# Fitting a nanobody to a SnoaL-like domain

How can a binder cover exposed greasy side chains while satisfying the charges scattered among them? That is the problem posed by this site on a SnoaL-like domain-containing protein from Acidobacteriaceae, where methionines, valines and leucines lie beside glutamates and lysine on a largely helical surface. Every structure here is computed, and every binding outcome is inferred from those models without any measurement.

Target sequence: MTDEEKMELAMSFAVAVKTQNRKLLQSLLTDDVVWNLPGTSLMSGQARGVDGIFKRAEILNSYGVTVKVEHIIIGYKDVGLLLHNTGNHGGKILDEHLTTIFILRENKIERLESLISDVPMLNAYFA

Starting nanobody (VHH): QVQLQESGGGLVQAGGSLRLSCKASGIDVDDYIVTWYRQAPGKERELVALIFQDGSVYTVDSVKGRFTISRDNVQNTVYLEMNNLKPEDTAVYYCNARLGAFGPGYWGQGTQVTVSS

The predicted pose of the binder on its target:
């Protein structure tokens, strides 16, 4: 994959999550995709398959999370996004920075690893 | 039947401006990643700019600051505003619409841009 193709794939995932676009999301993912997030919250642990990842997109939107892409980070075989997530829901504030690494197989995402700057805040916000 | 129709190309003097249009029918442009490509004679087709479904844009460094991609969902059209044109911008410009990062998507027929010195 070219650097431009990696950028497009990662940004398309972010757009699909933001817009809850299942068709776009399904086109980017392997059948056996997993998305790992640390913590003990509703968003934490492993989400599996297109349905599991779409469920997380729904939670992010229902909790009013704004996702800002600060940087696109190009790996040798992979791509990452440096993100700034903010939100205000149920009297709680989310303001954290994270990296999501996209592990690729055959030009699709097979695994996402999200590395969170403030796990206690994540746990409290999505309790 | 999906169709993409490019227009707005032509002959222009160096330093001039053109606006290309990619009008879609059979799809809504905001459901797709819409990309402008260009191909000069004897060269590979190259990406110029794209607009994602949410309106986020990307422009390659060689045209950054000179070219702007935009979308009008009411007109179902994607534009490429080209300013300060240079002879090296001479090419056939194509628009493409696809759902994801890969796959063939839909292509227009192209519009010729010729920049004279």
């Amino acid at each position: 994959m070219t650097d431009e193709e990696k950028m497009e794939l990662a940004m398309s995932f972010a757009v699909a999550v933001k817009t809850q676009n299942r068709k776009l999301l399904q086109s980017l993912l392997t059948d056996d995709v997993v998305w790992n997030l640390p913590g003990t919250s509703l968003m934490s642990g492993q989400a599996r398959g297109v349905d599991g990842i779409f469920k997380r997109a729904e939670i992010l939107n229902s909790y009013g999370v704004t996702v800002k892409v600060e940087h696109i980070i190009i790996g040798y075989k992979d791509v990452g996004l440096l993100l700034h997530n903010t939100g205000n829901h149920g009297g709680k504030i989310l303001d954290e920075h994270l990296t999501t690494i996209f592990i690729l197989r055959e030009n699709k995402i097979e695994r996402l690893e999200s590395l969170i700057s403030d796990v206690p805040m994540l746990n409290a916000y999505f309790a | 039947q999906v169709q993409l129709q490019e227009s707005g190309g032509g002959l222009v003097q160096a330093g001039g401006s053109l606006r290309l249009s990619c009008k879609a029918s059979g799809i809504d442009v905001d459901d797709y990643i819409v990309t402008w490509y260009r191909q000069a004679p004897g060269k590979e087709r190259e990406l110029v700019a794209l607009i994602f479904q949410d309106g986020s844009v990307y422009t390659v460094d060689s045209v950054k600051g000179r070219f702007t991609i935009s979308r009008d969902n009411v007109q179902n059209t994607v534009y490429l505003e080209m300013n300060n044109l240079k002879p090296e911008d001479t090419a056939v410009y194509y628009c493409n619409a696809r759902l994801g990062a890969f796959g063939p998507g839909y292509w227009g027929q192209g519009t010729q841009v010729t920049v004279s010195s």

Numbering runs sequentially along each chain, without an antibody numbering scheme. Mutations are always in the nanobody, and target residues are marked as such. Each step is compared with the running best, initially the starting design.

## The charged contacts

Step 1. How does D54→Q change predicted affinity for the target?

Prediction: It probably lowers it sharply. D54, in CDR2, forms a salt bridge with target K18 and rests against target V15. Glutamine is longer and neutral, and the variant has no reliable pose, suggesting that the charge pair matters.

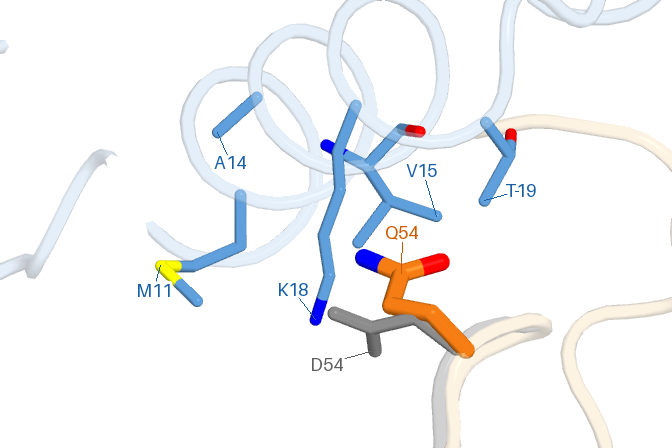
D54→Q overlaid on the earlier pose near target V15 and K18, with the old side chain gray, the new one orange and target residues blue. The close-ups each come from a single predicted structure, whose polar contacts are dashed; the description keeps to bonds found in a majority of the models.

Step 2. Does the R98→G variant show enhanced predicted affinity over the running best?

Prediction: No, it is greatly diminished. R98, in CDR3, makes a salt bridge with target E8. Glycine removes the side chain and may loosen the loop, and no convincing complex emerges.

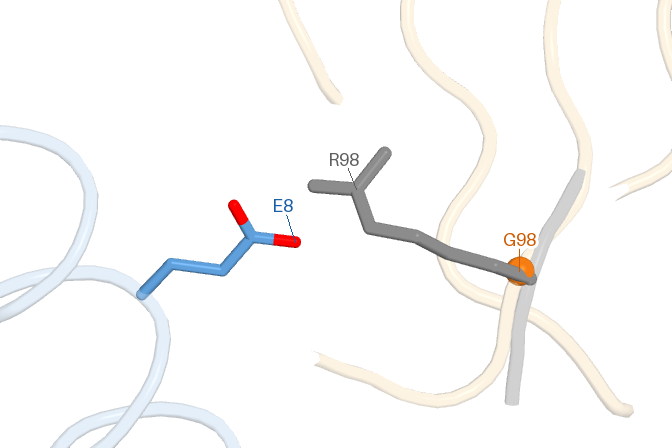
R98→G overlaid on the earlier pose beside target E8.

Step 3. What's the verdict on R98→Q?

Prediction: Unfavourable, with much weaker modelled binding. Glutamine can donate hydrogen bonds, yet the pose is again uncertain. Target E8 appears to need a positive partner.

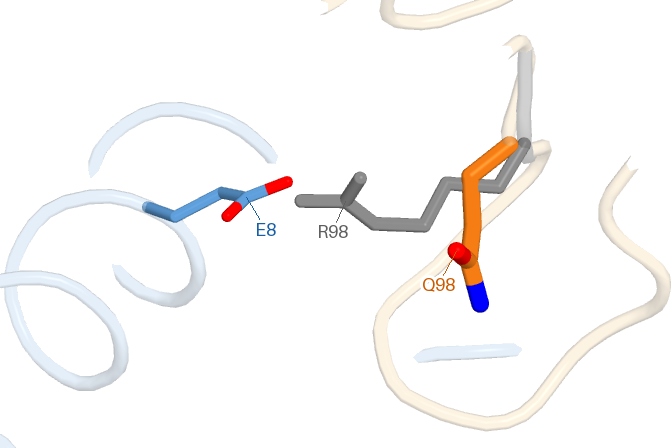
R98→Q overlaid on the earlier pose beside target E8.

Step 4. True or false: the D54→R variant would outperform the running best in modelled binding.

Prediction: False, it would underperform badly. The model finds no dependable placement. Arginine would put a positive charge beside target K18, plausibly turning attraction into repulsion.

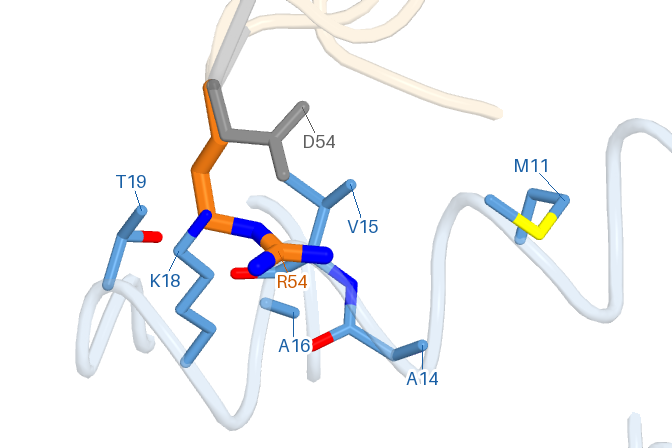
D54→R overlaid on the earlier pose near target V15, K18 and T19.

## The aromatic contacts

Step 5. How does Y58→M change predicted affinity?

Prediction: It probably lowers it a great deal. Y58, in CDR2, lies against target M7. Methionine is hydrophobic but lacks the rigid ring and hydroxyl, which may be why the variant never settles into a clear pose.

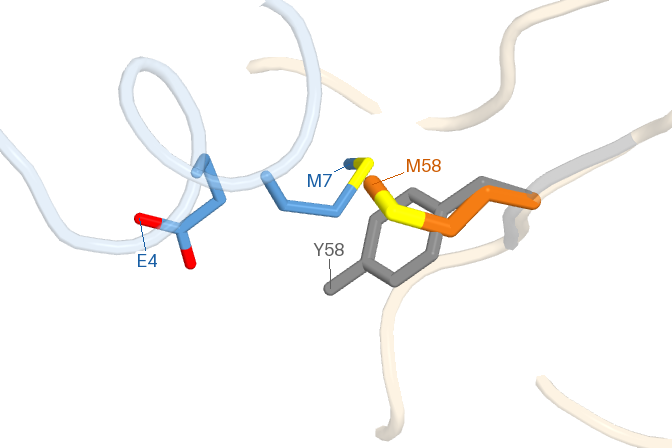
Y58→M overlaid on the earlier pose near target E4 and M7.

Step 6. Does the F102→W variant show enhanced predicted affinity?

Prediction: No, it is diminished. F102, in CDR3, nestles among target M1, E5, L9 and N107. With tryptophan the pose is unreliable, perhaps because the larger ring fits this spot poorly.

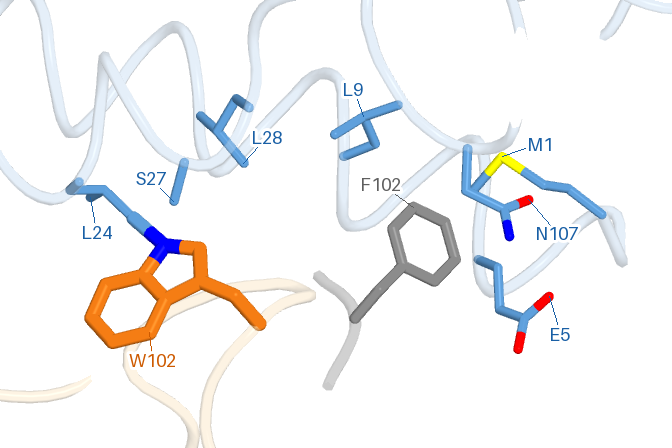
F102→W near target M1, E5, L9 and N107.

Step 7. What's the verdict on Y58→A + F102→Y?

Prediction: Unfavourable, with far weaker modelled binding and no trustworthy pose. Alanine removes the ring that meets target M7, while tyrosine adds a hydroxyl to the ring beside target L9. Either or both could be responsible.

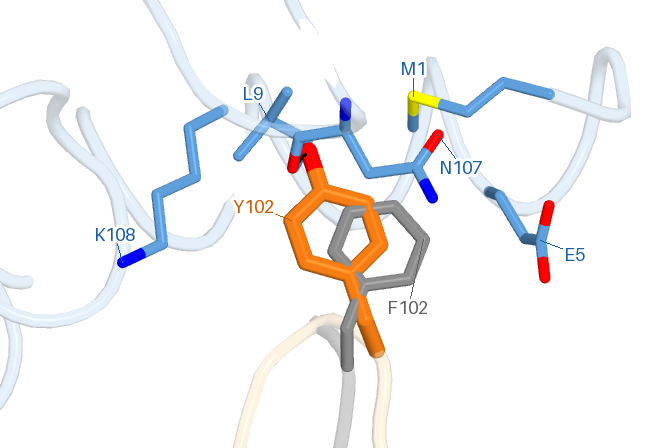
F102→Y near target M1, E5, L9 and N107.

## Along the target helix

Step 8. True or false: the R98→K variant would outperform the running best in modelled binding.

Prediction: True, it would outperform it. Lysine keeps the salt bridge with target E8, and over in CDR2, S56 gains a hydrogen bond to target K18. The shorter side chain may preserve the charge that glycine and glutamine lack while letting the nanobody seat better. This variant becomes the running best.

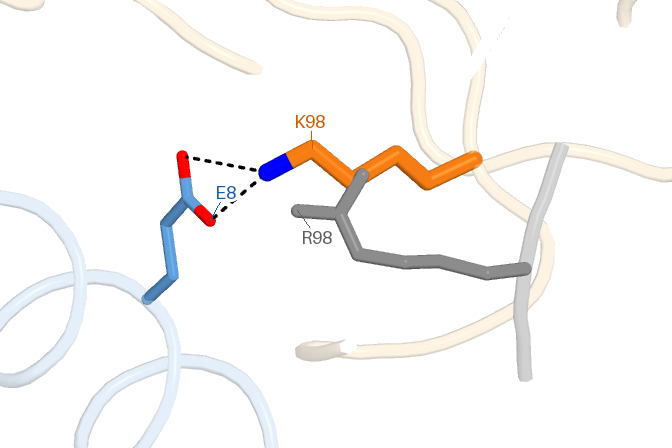
R98→K beside target E8.

Step 9. How does F52→N change predicted affinity?

Prediction: It probably lowers it steeply. F52, in CDR2, covers target M11, S12 and V15. Small, polar asparagine is presumably a poor cover for this mostly greasy patch, and no credible pose results.

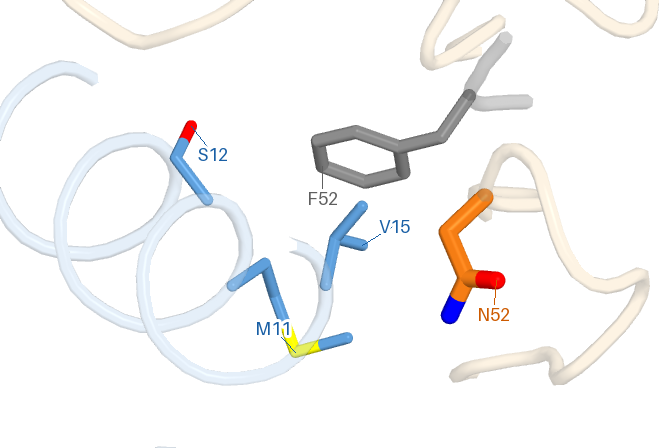
F52→N near target M11, S12 and V15.

Step 10. Does the S56→D + A101→P variant show enhanced predicted affinity?

Prediction: No, it is comparable. D56 turns the hydrogen bond with target K18 into a salt bridge. In CDR3, A101 only grazes target E8, L9, S12 and L28, whereas proline presses against all of these but L9. Meanwhile F102 loses contact with target N107. Gains and losses may cancel, and neither mutation is carried forward.

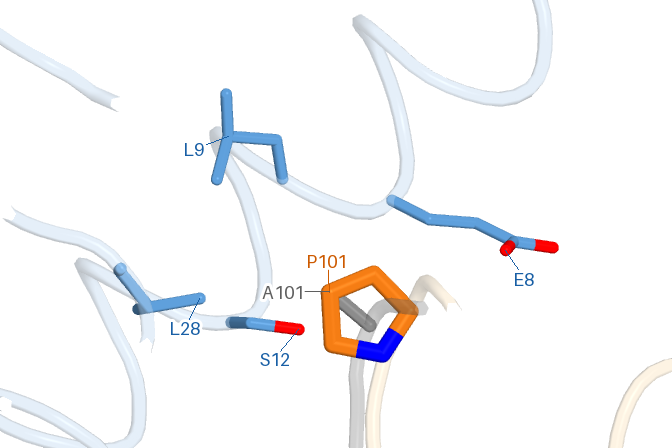
A101→P near target E8, L9, S12 and L28.

## The CDR2 face

Step 11. What's the verdict on L50→M + V57→Q?

Prediction: Favourable, as modelled binding improves greatly. L50 only brushes target E8 and M11, while M50 settles against target E8, perhaps helped by its flexible, unbranched chain. Position 57 skims target M11 both before and after. The credit cannot be divided, and both mutations join K98 in the running best.

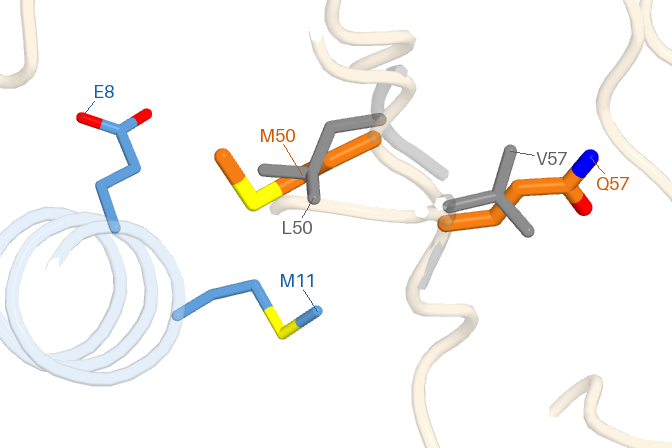
L50→M + V57→Q near target E8 and M11.

Step 12. True or false: the Q57→T variant would outperform the running best in modelled binding.

Prediction: False, it would underperform by a wide margin. Threonine, like glutamine, hardly reaches target M11, and D54 even gains packing against target K18. The contacts do not explain the loss.

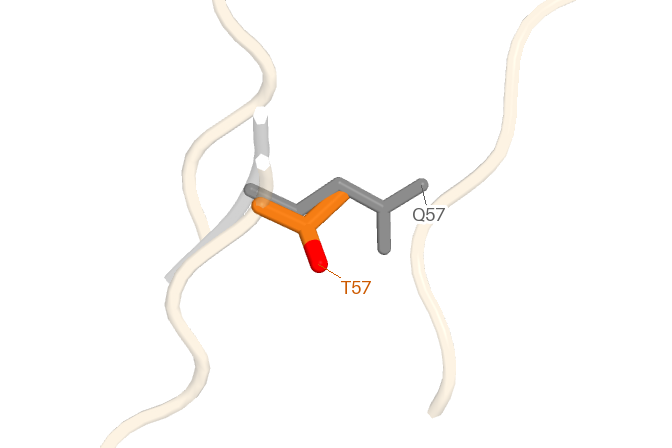
Q57→T, with no target residue close enough to be drawn.

Step 13. How does F52→N change predicted affinity now that M50 and Q57 are present?

Prediction: It probably lowers it sharply again. Without the ring over target M11, S12 and V15, the pose is unresolved, so the newer mutations do not seem to compensate.

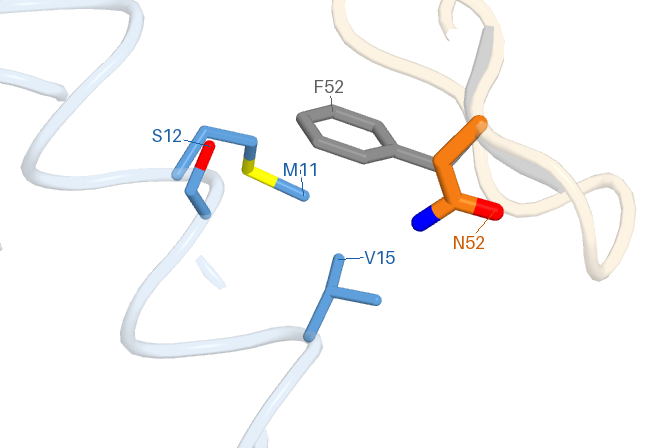
F52→N overlaid on the earlier pose near target M11, S12 and V15.

Step 14. Does the F52→E variant show enhanced predicted affinity?

Prediction: No, it is much diminished, with no secure pose. Glutamate would bring a charge, costly to bury, against target M11 and V15. Both replacements tried here point to a need for nonpolar bulk.

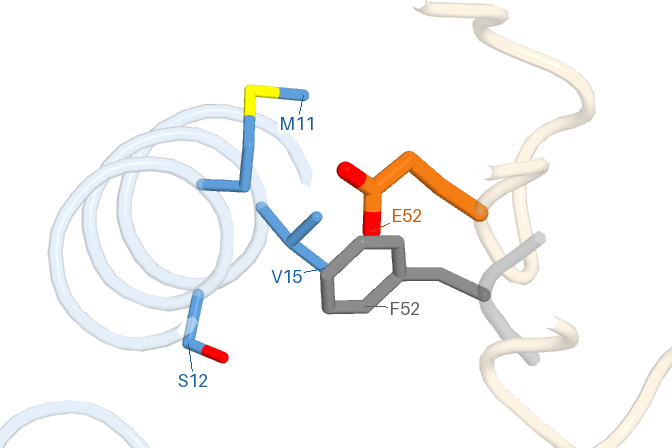
F52→E near target M11, S12 and V15.

## The CDR3 tip and the CDR2 flank

Step 15. What's the verdict on A101→P alone?

Prediction: Favourable, as modelled binding improves. Alanine's glancing contacts give way to firm packing against target E8 and S12. Elsewhere, M50 now meets target M11 and Y58 meets target H71. Proline may both fill space and stiffen the loop. The earlier tie involved D56 and lacked M50 and Q57, so it does not show that D56 is harmful. P101 joins the running best.

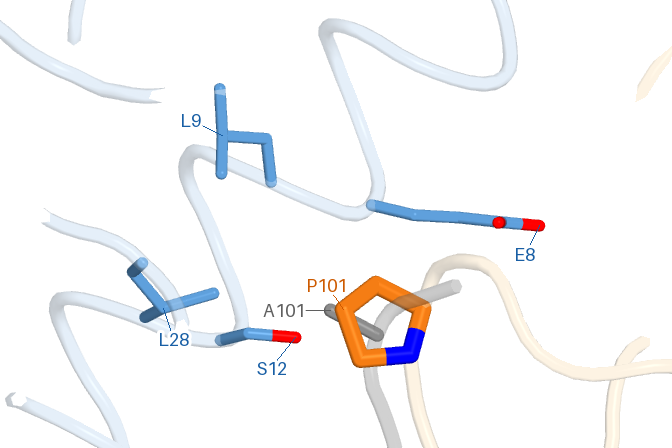
A101→P near target E8, L9, S12 and L28.

Step 16. True or false: the S56→A variant would outperform the running best in modelled binding.

Prediction: False, it would underperform heavily. Serine's hydrogen bond to target K18 disappears, leaving alanine in faint contact with target V15 and K18. Since aspartate is tolerated in step 10, this position seems to need an oxygen that can engage the lysine.

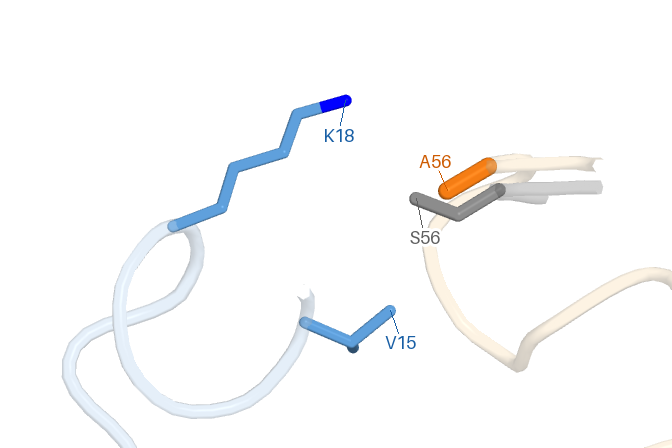
S56→A near target V15 and K18.

Step 17. How does P101→H change predicted affinity?

Prediction: It probably lowers it. Histidine keeps contact with target E8 and trades target S12 for L9 and L28. However, framework Y37 loses its hydrogen bond to target E8, framework V60 leaves target M7, and F102 leaves target L9. The bulkier ring may nudge the rest of the interface out of place.

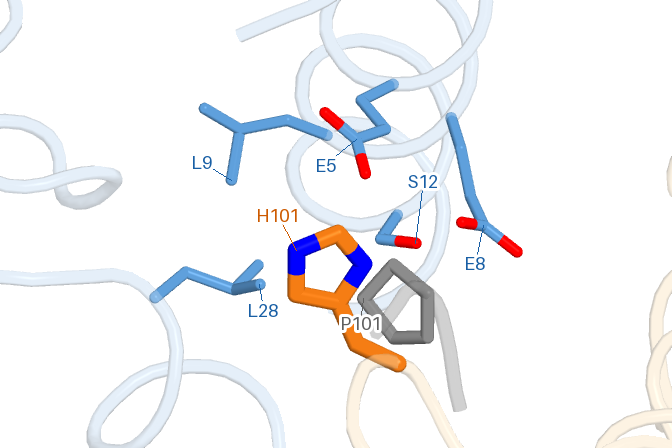
P101→H near target E8, L9, S12 and L28.

Step 18. Does the Y58→V variant show enhanced predicted affinity?

Prediction: No, it is strongly diminished. In the running best, Y58 lies against target M11, V69, H71 and I72 and hydrogen-bonds to the backbone of that isoleucine. Valine retains only the packing on target I72. Y37 shifts from target E8 to E4 and P101 gains target L9, but M50 loses target M11 and F52 loses target S12. As with methionine, removing the ring and hydroxyl appears to unsettle the interface.

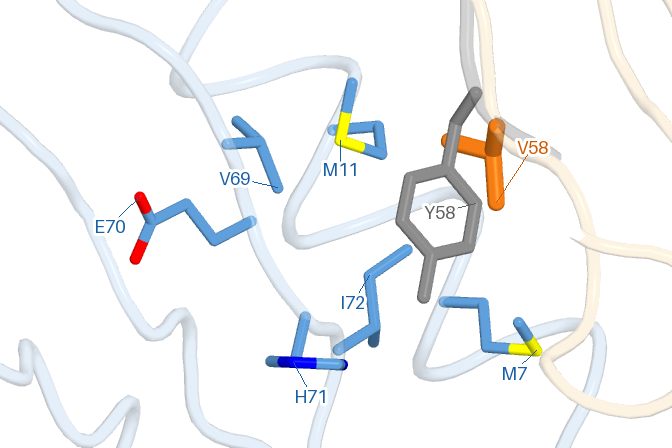
Y58→V near target M11, V69, H71 and I72.

## The whole interface

The best design overall carries L50→M + V57→Q + R98→K + A101→P. It is predicted to bind far better than the start, and its interface is modelled with confidence.

Final sequence: QVQLQESGGGLVQAGGSLRLSCKASGIDVDDYIVTWYRQAPGKERELVAMIFQDGSQYTVDSVKGRFTISRDNVQNTVYLEMNNLKPEDTAVYYCNAKLGPFGPGYWGQGTQVTVSS

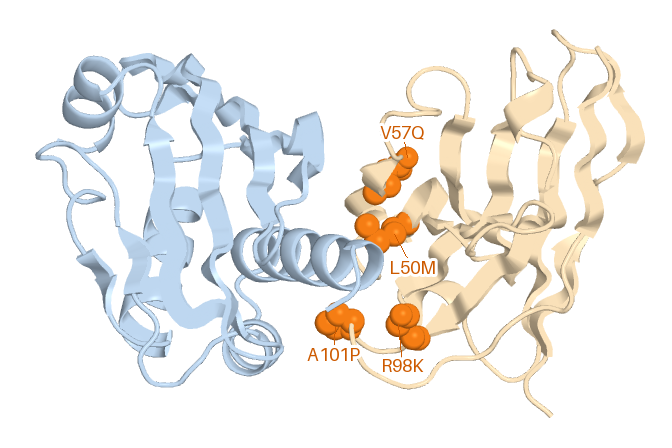
The final complex, with the target pale blue, the nanobody pale orange and the side chains that differ from the start as orange spheres.

The predictions favor a nonpolar centre with matched charges on either side. F52 covers target M11 and V15, M50 lies across target M7, E8 and M11, and Y58 reaches the target strand from V69 to I72, with packing and a hydrogen bond. Target E8 wants a positive charge at nanobody position 98, preferably lysine. Target K18 wants an acid at 54 and a hydrogen-bond acceptor at 56.

In CDR3, the models prefer compact proline at 101 and phenylalanine at 102. They also prefer glutamine to threonine at 57, for reasons the contacts leave open. Framework residues Y37, L47, V60, D61 and K64 add contacts that no step tests directly.

The changes to avoid, by these predictions, are neutralising either salt bridge, reversing the charge at 54, making 52 polar, removing the hydrogen bond at 56 or the ring at 58, and putting larger rings at 101 or 102.